# Substitutions in a nanobody against a Bacillota mRNA interferase

The starting design was a 124-residue nanobody, modelled against an mRNA interferase from Bacillota with its CDR3 along an acidic helix and its CDR1 and CDR2 over a neighbouring strand and loop.

Target sequence: MVNKWEIYFCNLNPTQGSEQQGKRPVLVISNDAVNHVLPVSTVLPLSSVKAGHKVYPTEVFLSSKTSGLPKDSVAMCQQIRTLSHDRFENLVSTLQDVDLQDEIKEALRQYLEL

Starting nanobody: QVQLQESGGGLVQPGSSLRLSCAASGFTFDDYFLHWVRQAPGKGPEWVSSIYGENDLINYATSVKGRFSISRDNPSKTLYLQMNSLRPEDSAVYYCARGKSTSNYTSPRFLAYRGQGTQVTVSS

The predicted pose of the binder on its target:
């Protein structure tokens, strides 16, 4: 059962162009009423950061401690995607910091102009 | 208790340089983005620069890029802002700031912790 704020590995392929591809960690952002009823969930893909990476306003930084992943990463609002539950592999962690949850919501609101 | 203490401001002539410092305590310094925000009289706060890590992830406002340089020394829990080629429009109270979470997010609602500020005045 997929829940909001959970981080899973998902296979994002097939993709085209500048879409985020490959097997990647994703952050579930759809609400649980939908997650538990529909066979899909909406996610933000995570990408690891390197020295000199410019974090765009549409991205939210997640430290390795916060995400439970081995590297620091960004959640990419501009790569928002709805995925079949069949693509979801192992649960990595759950984001429990409510201030961080609020910041991700604000980044989404700004990105989507809601 | 999160504490941030800015220092190094002053009155200088245009074209001068200043180096601001911010001493931090009460939190795990290395885990957080740190920011410089400035506020001129009668204006809202303006984000200046952000930094994370071992000086790895750095962003600047367009108005200061190429003139200002942010850095941090994690062992001493100190944040710096080197300000070169100062202009009268750089005159403001400068604040060192930390957000509510470990994220990079800089909107005023989410930059909850700052010091009392240090005044920078660039006289024409």
């Amino acid at each position: 059962m997929v829940n909001k704020w959970e981080i899973y590995f998902c296979n994002l392929n097939p993709t085209q162009g500048s879409e985020q591809q490959g097997k990647r960690p994703v952050l579930v952002i759809s609400n649980d009423a939908v997650n538990h009823v529909l066979p899909v969930s909406t996610v933000l893909p995570l990408s690891s950061v390197k020295a000199g990476h410019k974090v765009y306003p549409t991205e939210v930084f997640l430290s390795s401690k916060t995400s439970g992943l081995p590297k620091d990463s960004v959640a990419m609002c501009q790569q928002i995607r709805t995925l079949s539950h069949d693509r979801f592999e192992n649960l990595v962690s759950t984001l429990q910091d409510v201030d961080l949850q609020d910041e991700i919501k604000e980044a989404l609101r700004q990105y989507l102009e809601l | 208790q999160v504490q941030l203490q800015e220092s190094g401001g002053g009155l200088v002539q245009p074209g001068s340089s200043l180096r601001l410092s911010c001493a931090a305590s009460g939190f795990t310094f290395d885990d957080y983005f740190l920011h410089w925000v400035r506020q001129a009289p009668g204006k809202g706060p303006e984000w200046v620069s952000s930094i994370y890590g071992e000086n790895d992830l750095i962003n600047y406002a367009t108005s200061v890029k190429g003139r200002f340089s942010i850095s941090r020394d994690n062992p001493s829990k100190t944040l710096y802002l080197q300000m070169n080629s100062l202009r009268p429009e750089d005159s403001a109270v400068y604040y060192c700031a930390r957000g509510k979470s470990t994220s990079n997010y800089t909107s005023p609602r989410f930059l909850a912790y700052r010091g009392q500020g240090t005044q920078v005045t660039v006289s024409s």

Residues are numbered sequentially along each chain, not by an antibody scheme. The nanobody's Phe33, Tyr52 and Leu57 gathered around target Phe61, and its Asp31 formed a salt bridge with target Lys65. CDR3 followed the target helix from Asp99 to Gln110 and also reached the strand. All structures and effects on binding described here came from computation rather than experiment. Each candidate was built on the best design so far, the working design, and compared with it.

## Y105V

Tyr105 in CDR3 lay against target Glu103, Glu106 and Ala107 and hydrogen-bonded to Gln110. With valine in its place, the candidate came out ahead in the prediction and became the working design. Val105 touched only Glu103, while the nanobody's Ser107 gained packing and a hydrogen bond with Glu106. The smaller side chain may have let the loop settle more comfortably on the helix.

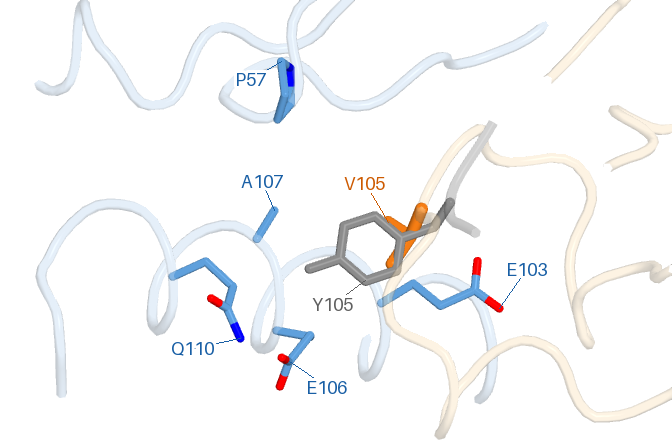
Y105V, with the old side chain gray, the new one orange, and target residues including Glu103, Glu106, Ala107 and Gln110 blue. The close-ups each come from a single predicted structure, whose polar contacts are dashed; the discussion ignores those that don't recur across predictions.

## S101R/F110V

In CDR3, Ser101 touched target Asp99 and Leu100 and hydrogen-bonded to Glu103, while Phe110 rested on target Asp102, Glu103 and Glu106. Substituting arginine and valine brought a large predicted loss. The candidate could not be placed reliably on the target. Arginine may have been too bulky despite its favorable charge, or valine too small to cover the helix.

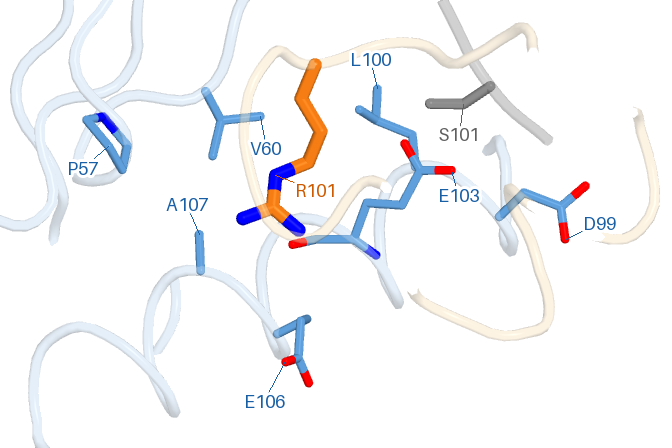
S101R, laid onto the earlier design's pose, near target Asp99, Leu100 and Glu103.

## D30E

Asp30 in CDR1 had no consistent contact with the target. Lengthening it to glutamate left the prediction about level, and the working design was unchanged. Glu30 found no partner either, as might be expected when the same charge stays outside the interface.

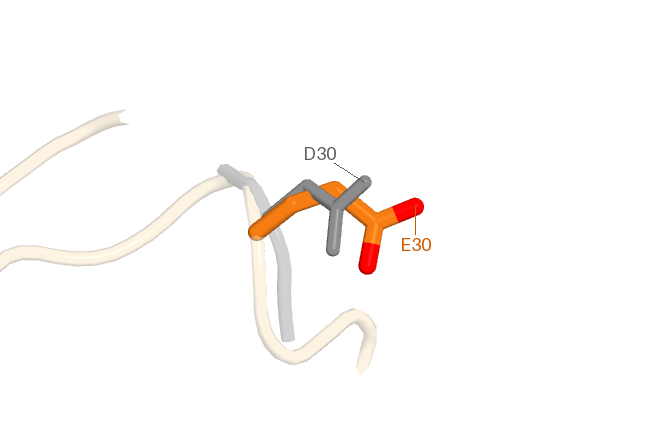
D30E, with no target residue close enough to be drawn.

## A112P

Ala112, late in CDR3, also lacked a steady partner. Proline there produced neither a predicted gain nor a loss, and the candidate was set aside. Pro112 stayed clear of the target, and a new contact between nanobody Leu57 and target Val49 brought no evident benefit.

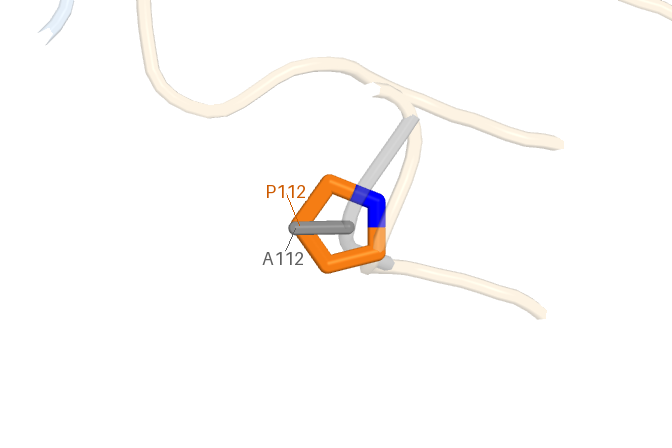
A112P, with no target residue near enough to show.

## S101G/A112P

This candidate paired the same proline with glycine in place of Ser101, which touched target Asp99 and Leu100 and bonded to Glu103 through both side chain and backbone. The result was a predicted gain, and both substitutions were carried forward.

Gly101 kept only the backbone bond. However, the nanobody's Lys100 gained a salt bridge to target Asp102, and its Ser103 added packing and a backbone bond to Glu103, while its Asn104 stopped packing against Phe61. Since proline alone had been neutral, glycine was the likelier cause, perhaps by letting the main chain fit closer around Glu103, though the two may have cooperated.

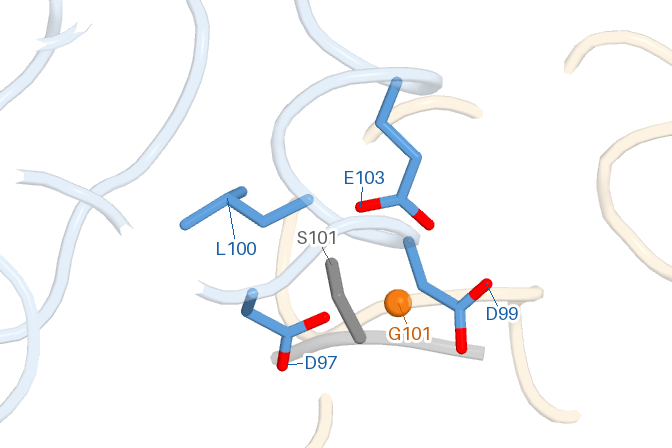
S101G beside target Asp99, Leu100 and Glu103.

## N59Y/R109Q

Asn59 in CDR2 hydrogen-bonded to the backbone of target Val55, and Arg109 in CDR3 sat near the target's own Arg109. Changed to tyrosine and glutamine, the candidate fell behind in the prediction. Tyr59 bonded to the backbone of target His53 and Val55 and lay against Lys54 and Val55, while Gln109 made no steady contact. Added contacts and relief of a like-charge pairing do not explain a loss, although nanobody Asn104 did give up its packing on Val55.

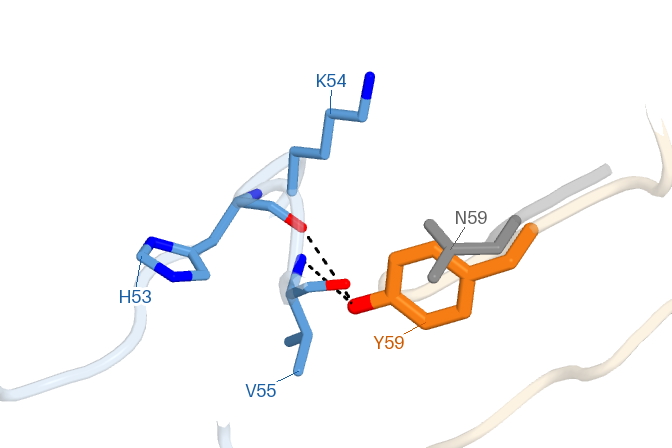
N59Y beside target His53, Lys54 and Val55.

## Y52T/G99L

Tyr52 in CDR2 leaned on target Phe61, and Gly99 in CDR3 only grazed target Glu103. Threonine and leucine at these positions put the candidate far behind in the prediction. Thr52 lost hold of Phe61, Leu99 pressed against Glu103, and the salt bridge from nanobody Lys100 to Asp102 disappeared. Either the missing ring or crowding at the base of CDR3 could have been responsible.

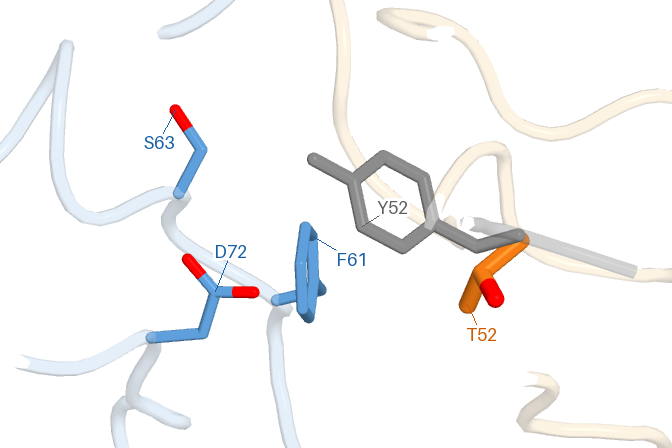
Y52T near target Phe61, Ser63 and Asp72.

## D56S/S107G

Asp56 in CDR2 touched target Ala51 and shared a main-chain hydrogen bond with Gly52, while Ser107 in CDR3 packed against and bonded to target Glu106. With serine and glycine substituted, the candidate came out ahead in the prediction and became the working design.

Ser56 preserved the aspartate's contacts, and Gly107 let go of the target. The nanobody's Val105 now reached target Val60 and its Lys100 packed against Asp102, though its Ser103 lost packing on Glu103. A more flexible CDR3 may have helped, as may shedding a negative charge against a largely acidic site, but neither substitution was tested alone.

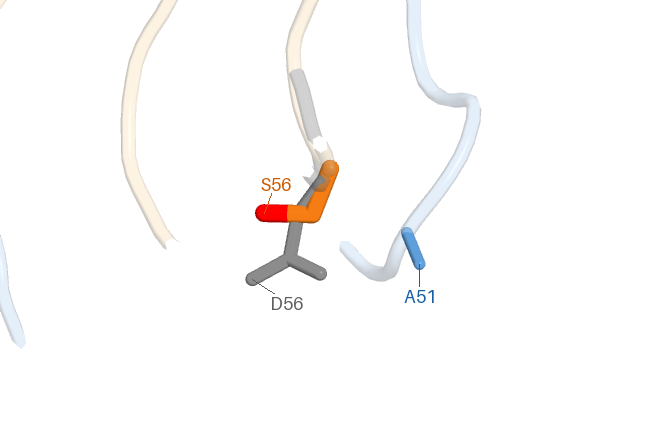
D56S beside target Ala51.

## Y52T

Here the nanobody's Tyr52, still resting on target Phe61, was changed to threonine by itself. The predicted loss was large. Thr52 did touch Phe61 this time, but a short branched side chain probably could not match the broad face of an aromatic ring. The Arg109 residues of the two chains also drew close. This substitution could have accounted for the earlier loss with G99L.

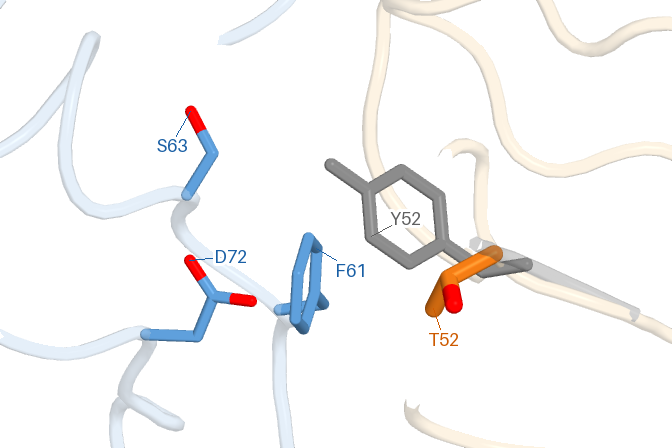
Y52T with target Phe61, Ser63 and Asp72.

## F33K/L57N

Phe33 in CDR1 and Leu57 in CDR2 both touched target Phe61, and the leucine also met target His53. Lysine and asparagine in their places left the candidate far behind in the prediction, with no dependable binding pose. Putting charged and polar groups into this hydrophobic cluster probably disrupted it, though the share of each was unknown.

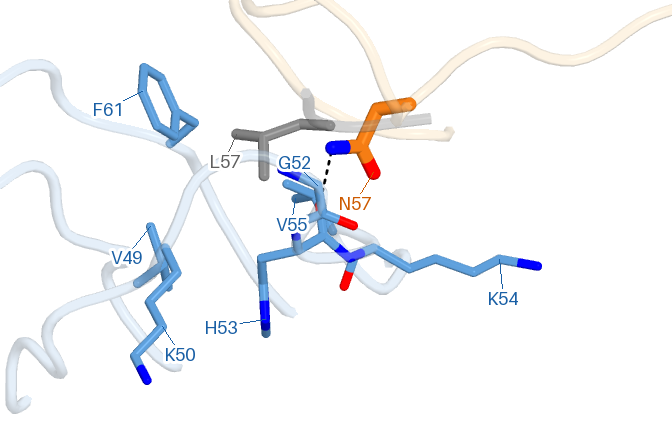
L57N among target Val49, His53, Val55 and Phe61.

## S103T

Ser103 in CDR3 hydrogen-bonded to target Glu103 through its backbone and side chain. Threonine, larger by a methyl group, gave a predicted loss. Thr103 kept those bonds and added packing against target Val60 and Glu103, so the contacts offered no clear explanation. The branched side chain may have strained a closely fitted turn.

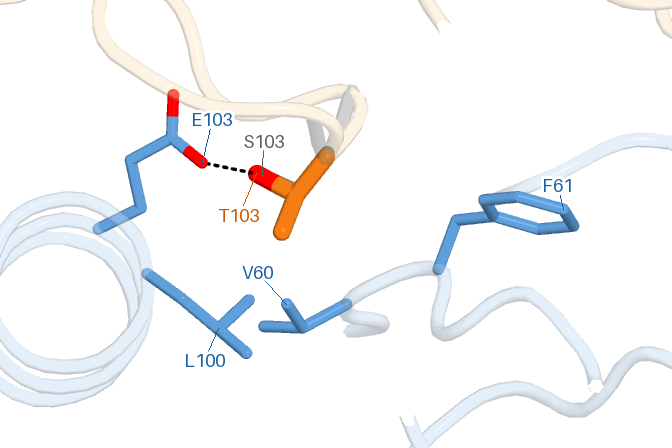
S103T near target Val60, Phe61, Leu100 and Glu103.

## T102M/S103K

The nanobody's Thr102 and Ser103 both made backbone bonds to target Glu103, with the serine contributing its hydroxyl too. Replacing them with methionine and lysine caused a large predicted loss, and no trustworthy pose emerged. Lysine might seem a natural partner for glutamate, but long side chains probably did not fit here, in keeping with the loss for threonine at 103.

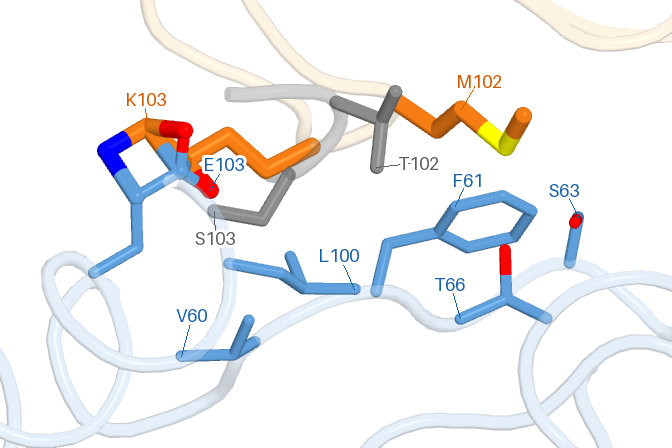
T102M/S103K near target Val60, Phe61, Thr66 and Glu103.

## L57P/G101Y

Leu57 in CDR2 lay against target His53 and Phe61, and the backbone of Gly101 in CDR3 bonded to target Glu103. The candidate with proline and tyrosine came out far behind in the prediction. Its position on the target was too uncertain to read contacts from. Proline could have distorted CDR2, and tyrosine, like arginine before it, may have been too large for position 101.

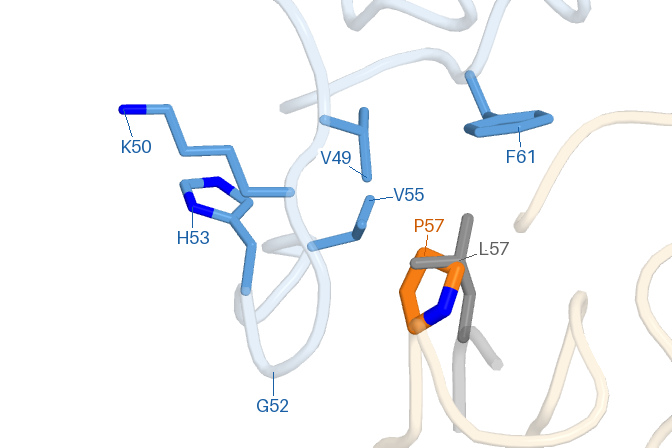
L57P near target Gly52, His53, Val55 and Phe61.

## K100R/F110W

In CDR3, Lys100 touched target Asp99 and formed a salt bridge with Asp102, while Phe110 covered target Asp102, Glu103 and Glu106. Enlarging them to arginine and tryptophan led to a predicted loss.

Trp110 kept the packing and added a hydrogen bond to Glu106, which also gained a salt bridge from nanobody Arg109. But Arg100 only brushed Asp99 and Glu103, nanobody Thr102 lost its backbone bond to Glu103, and the two Arg109 residues came close. The looser fit at the start of the helix may have outweighed the additions farther along.

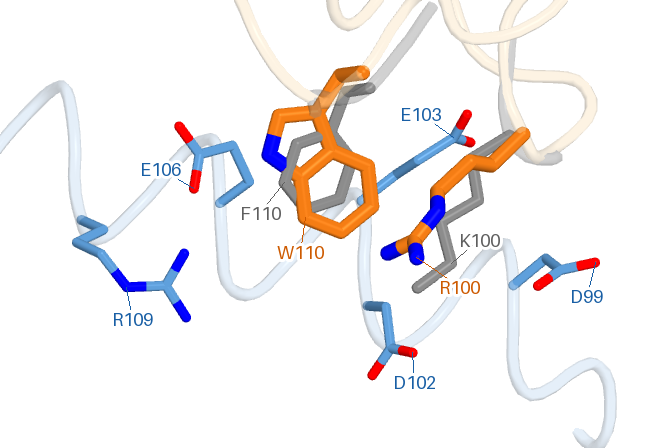
K100R/F110W beside target Asp99, Asp102, Glu103 and Glu106.

## N104H

Asn104 in CDR3 touched target Val55 and hydrogen-bonded to the backbone of Glu59 and Phe61. Histidine came out behind in the prediction. His104 packed more widely, on target Val55, Val60 and Phe61, and kept the Glu59 bond, but exchanged the Phe61 bond for one to the backbone of target Tyr56. Asparagine's amide, able to donate and accept hydrogen bonds, probably matched the strand's backbone better.

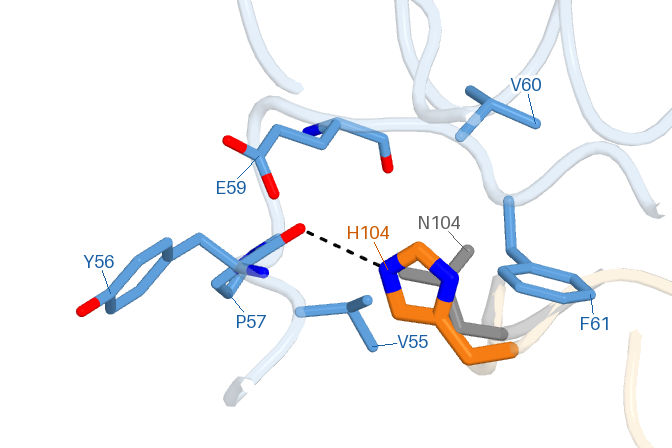
N104H among target Val55, Tyr56, Glu59, Val60 and Phe61.

## S56V/V105N

Ser56 in CDR2 touched target Ala51 and bonded to Gly52, while Val105 in CDR3 sat against target Val60, Glu103 and Glu106. Substituting valine and asparagine, respectively, produced a large predicted loss. Val56 retained only the main-chain bond, and Asn105 touched only Glu103. The nanobody also lost Lys100's packing on Asp102 and Thr102's bond to Glu103. A polar amide may have been a poor neighbour for Val60, but the change at 56 could have contributed.

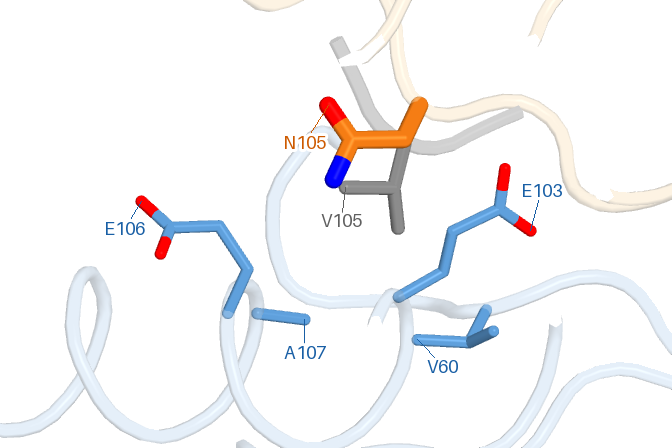
V105N near target Val60, Glu103, Glu106 and Ala107.

## G99L/K100I

At the start of CDR3, Gly99 lightly touched target Glu103, and Lys100 lay against target Asp99 and Asp102, pairing its charge with the latter. Leucine and isoleucine sent the candidate far behind in the prediction, without a reliable pose. Isoleucine could not have made the salt bridge, and leucine may have crowded the loop. Both candidates containing G99L fared badly, but it was never tried alone.

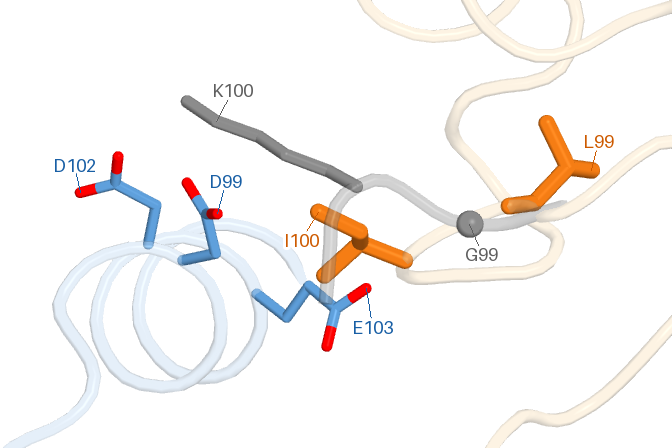
G99L/K100I, laid onto the earlier design's pose, near target Asp99, Asp102 and Glu103.

## The final design: D56S/S101G/Y105V/S107G/A112P

The best design overall was the one reached with D56S/S107G. It came out far ahead of the start in the prediction, and its interface was modelled with confidence.

Final nanobody: QVQLQESGGGLVQPGSSLRLSCAASGFTFDDYFLHWVRQAPGKGPEWVSSIYGENSLINYATSVKGRFSISRDNPSKTLYLQMNSLRPEDSAVYYCARGKGTSNVTGPRFLPYRGQGTQVTVSS

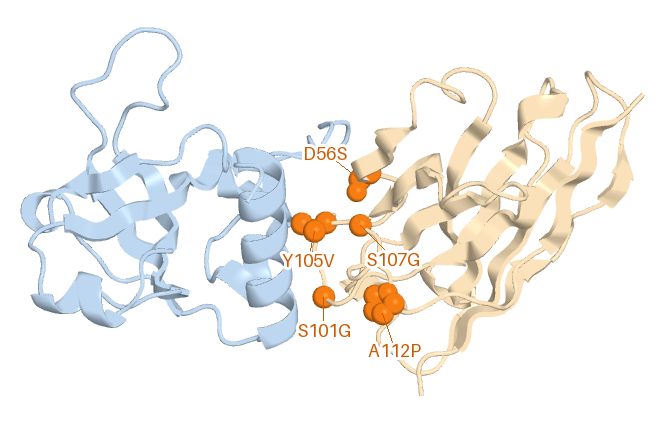
The final complex, with the target pale blue, the nanobody pale orange and the side chains that differ from the start as orange spheres.

## What this target wants from a binder

Around target Phe61, the predictions favored aromatic and hydrophobic side chains, supplied by the nanobody's Phe33, Tyr52 and Leu57, with the clearest evidence for Tyr52. Nearby, the nanobody's Ser56, Asn59 and Asn104 bonded to target backbone, with asparagine preferred over histidine at 104. The salt bridge from its Asp31 to target Lys65 persisted but was never tested.

On the acidic helix, the predictions favored a CDR3 built largely of small residues. Gly101, Thr102 and Ser103 offered their backbone to target Glu103, and the compact, nonpolar Val105 sat between the helix and target Val60. The nanobody's Lys100 paired with target Asp102, its Phe110 covered the helix surface, and its Thr106 made a backbone bond to target Gln110.

The predictions argued against polar replacements around Phe61 and against added bulk at nanobody positions 99 to 103, even when it brought a complementary charge, although much of that evidence came from paired substitutions. Extra contacts alone were a poor guide, and every predicted gain included a side chain made smaller.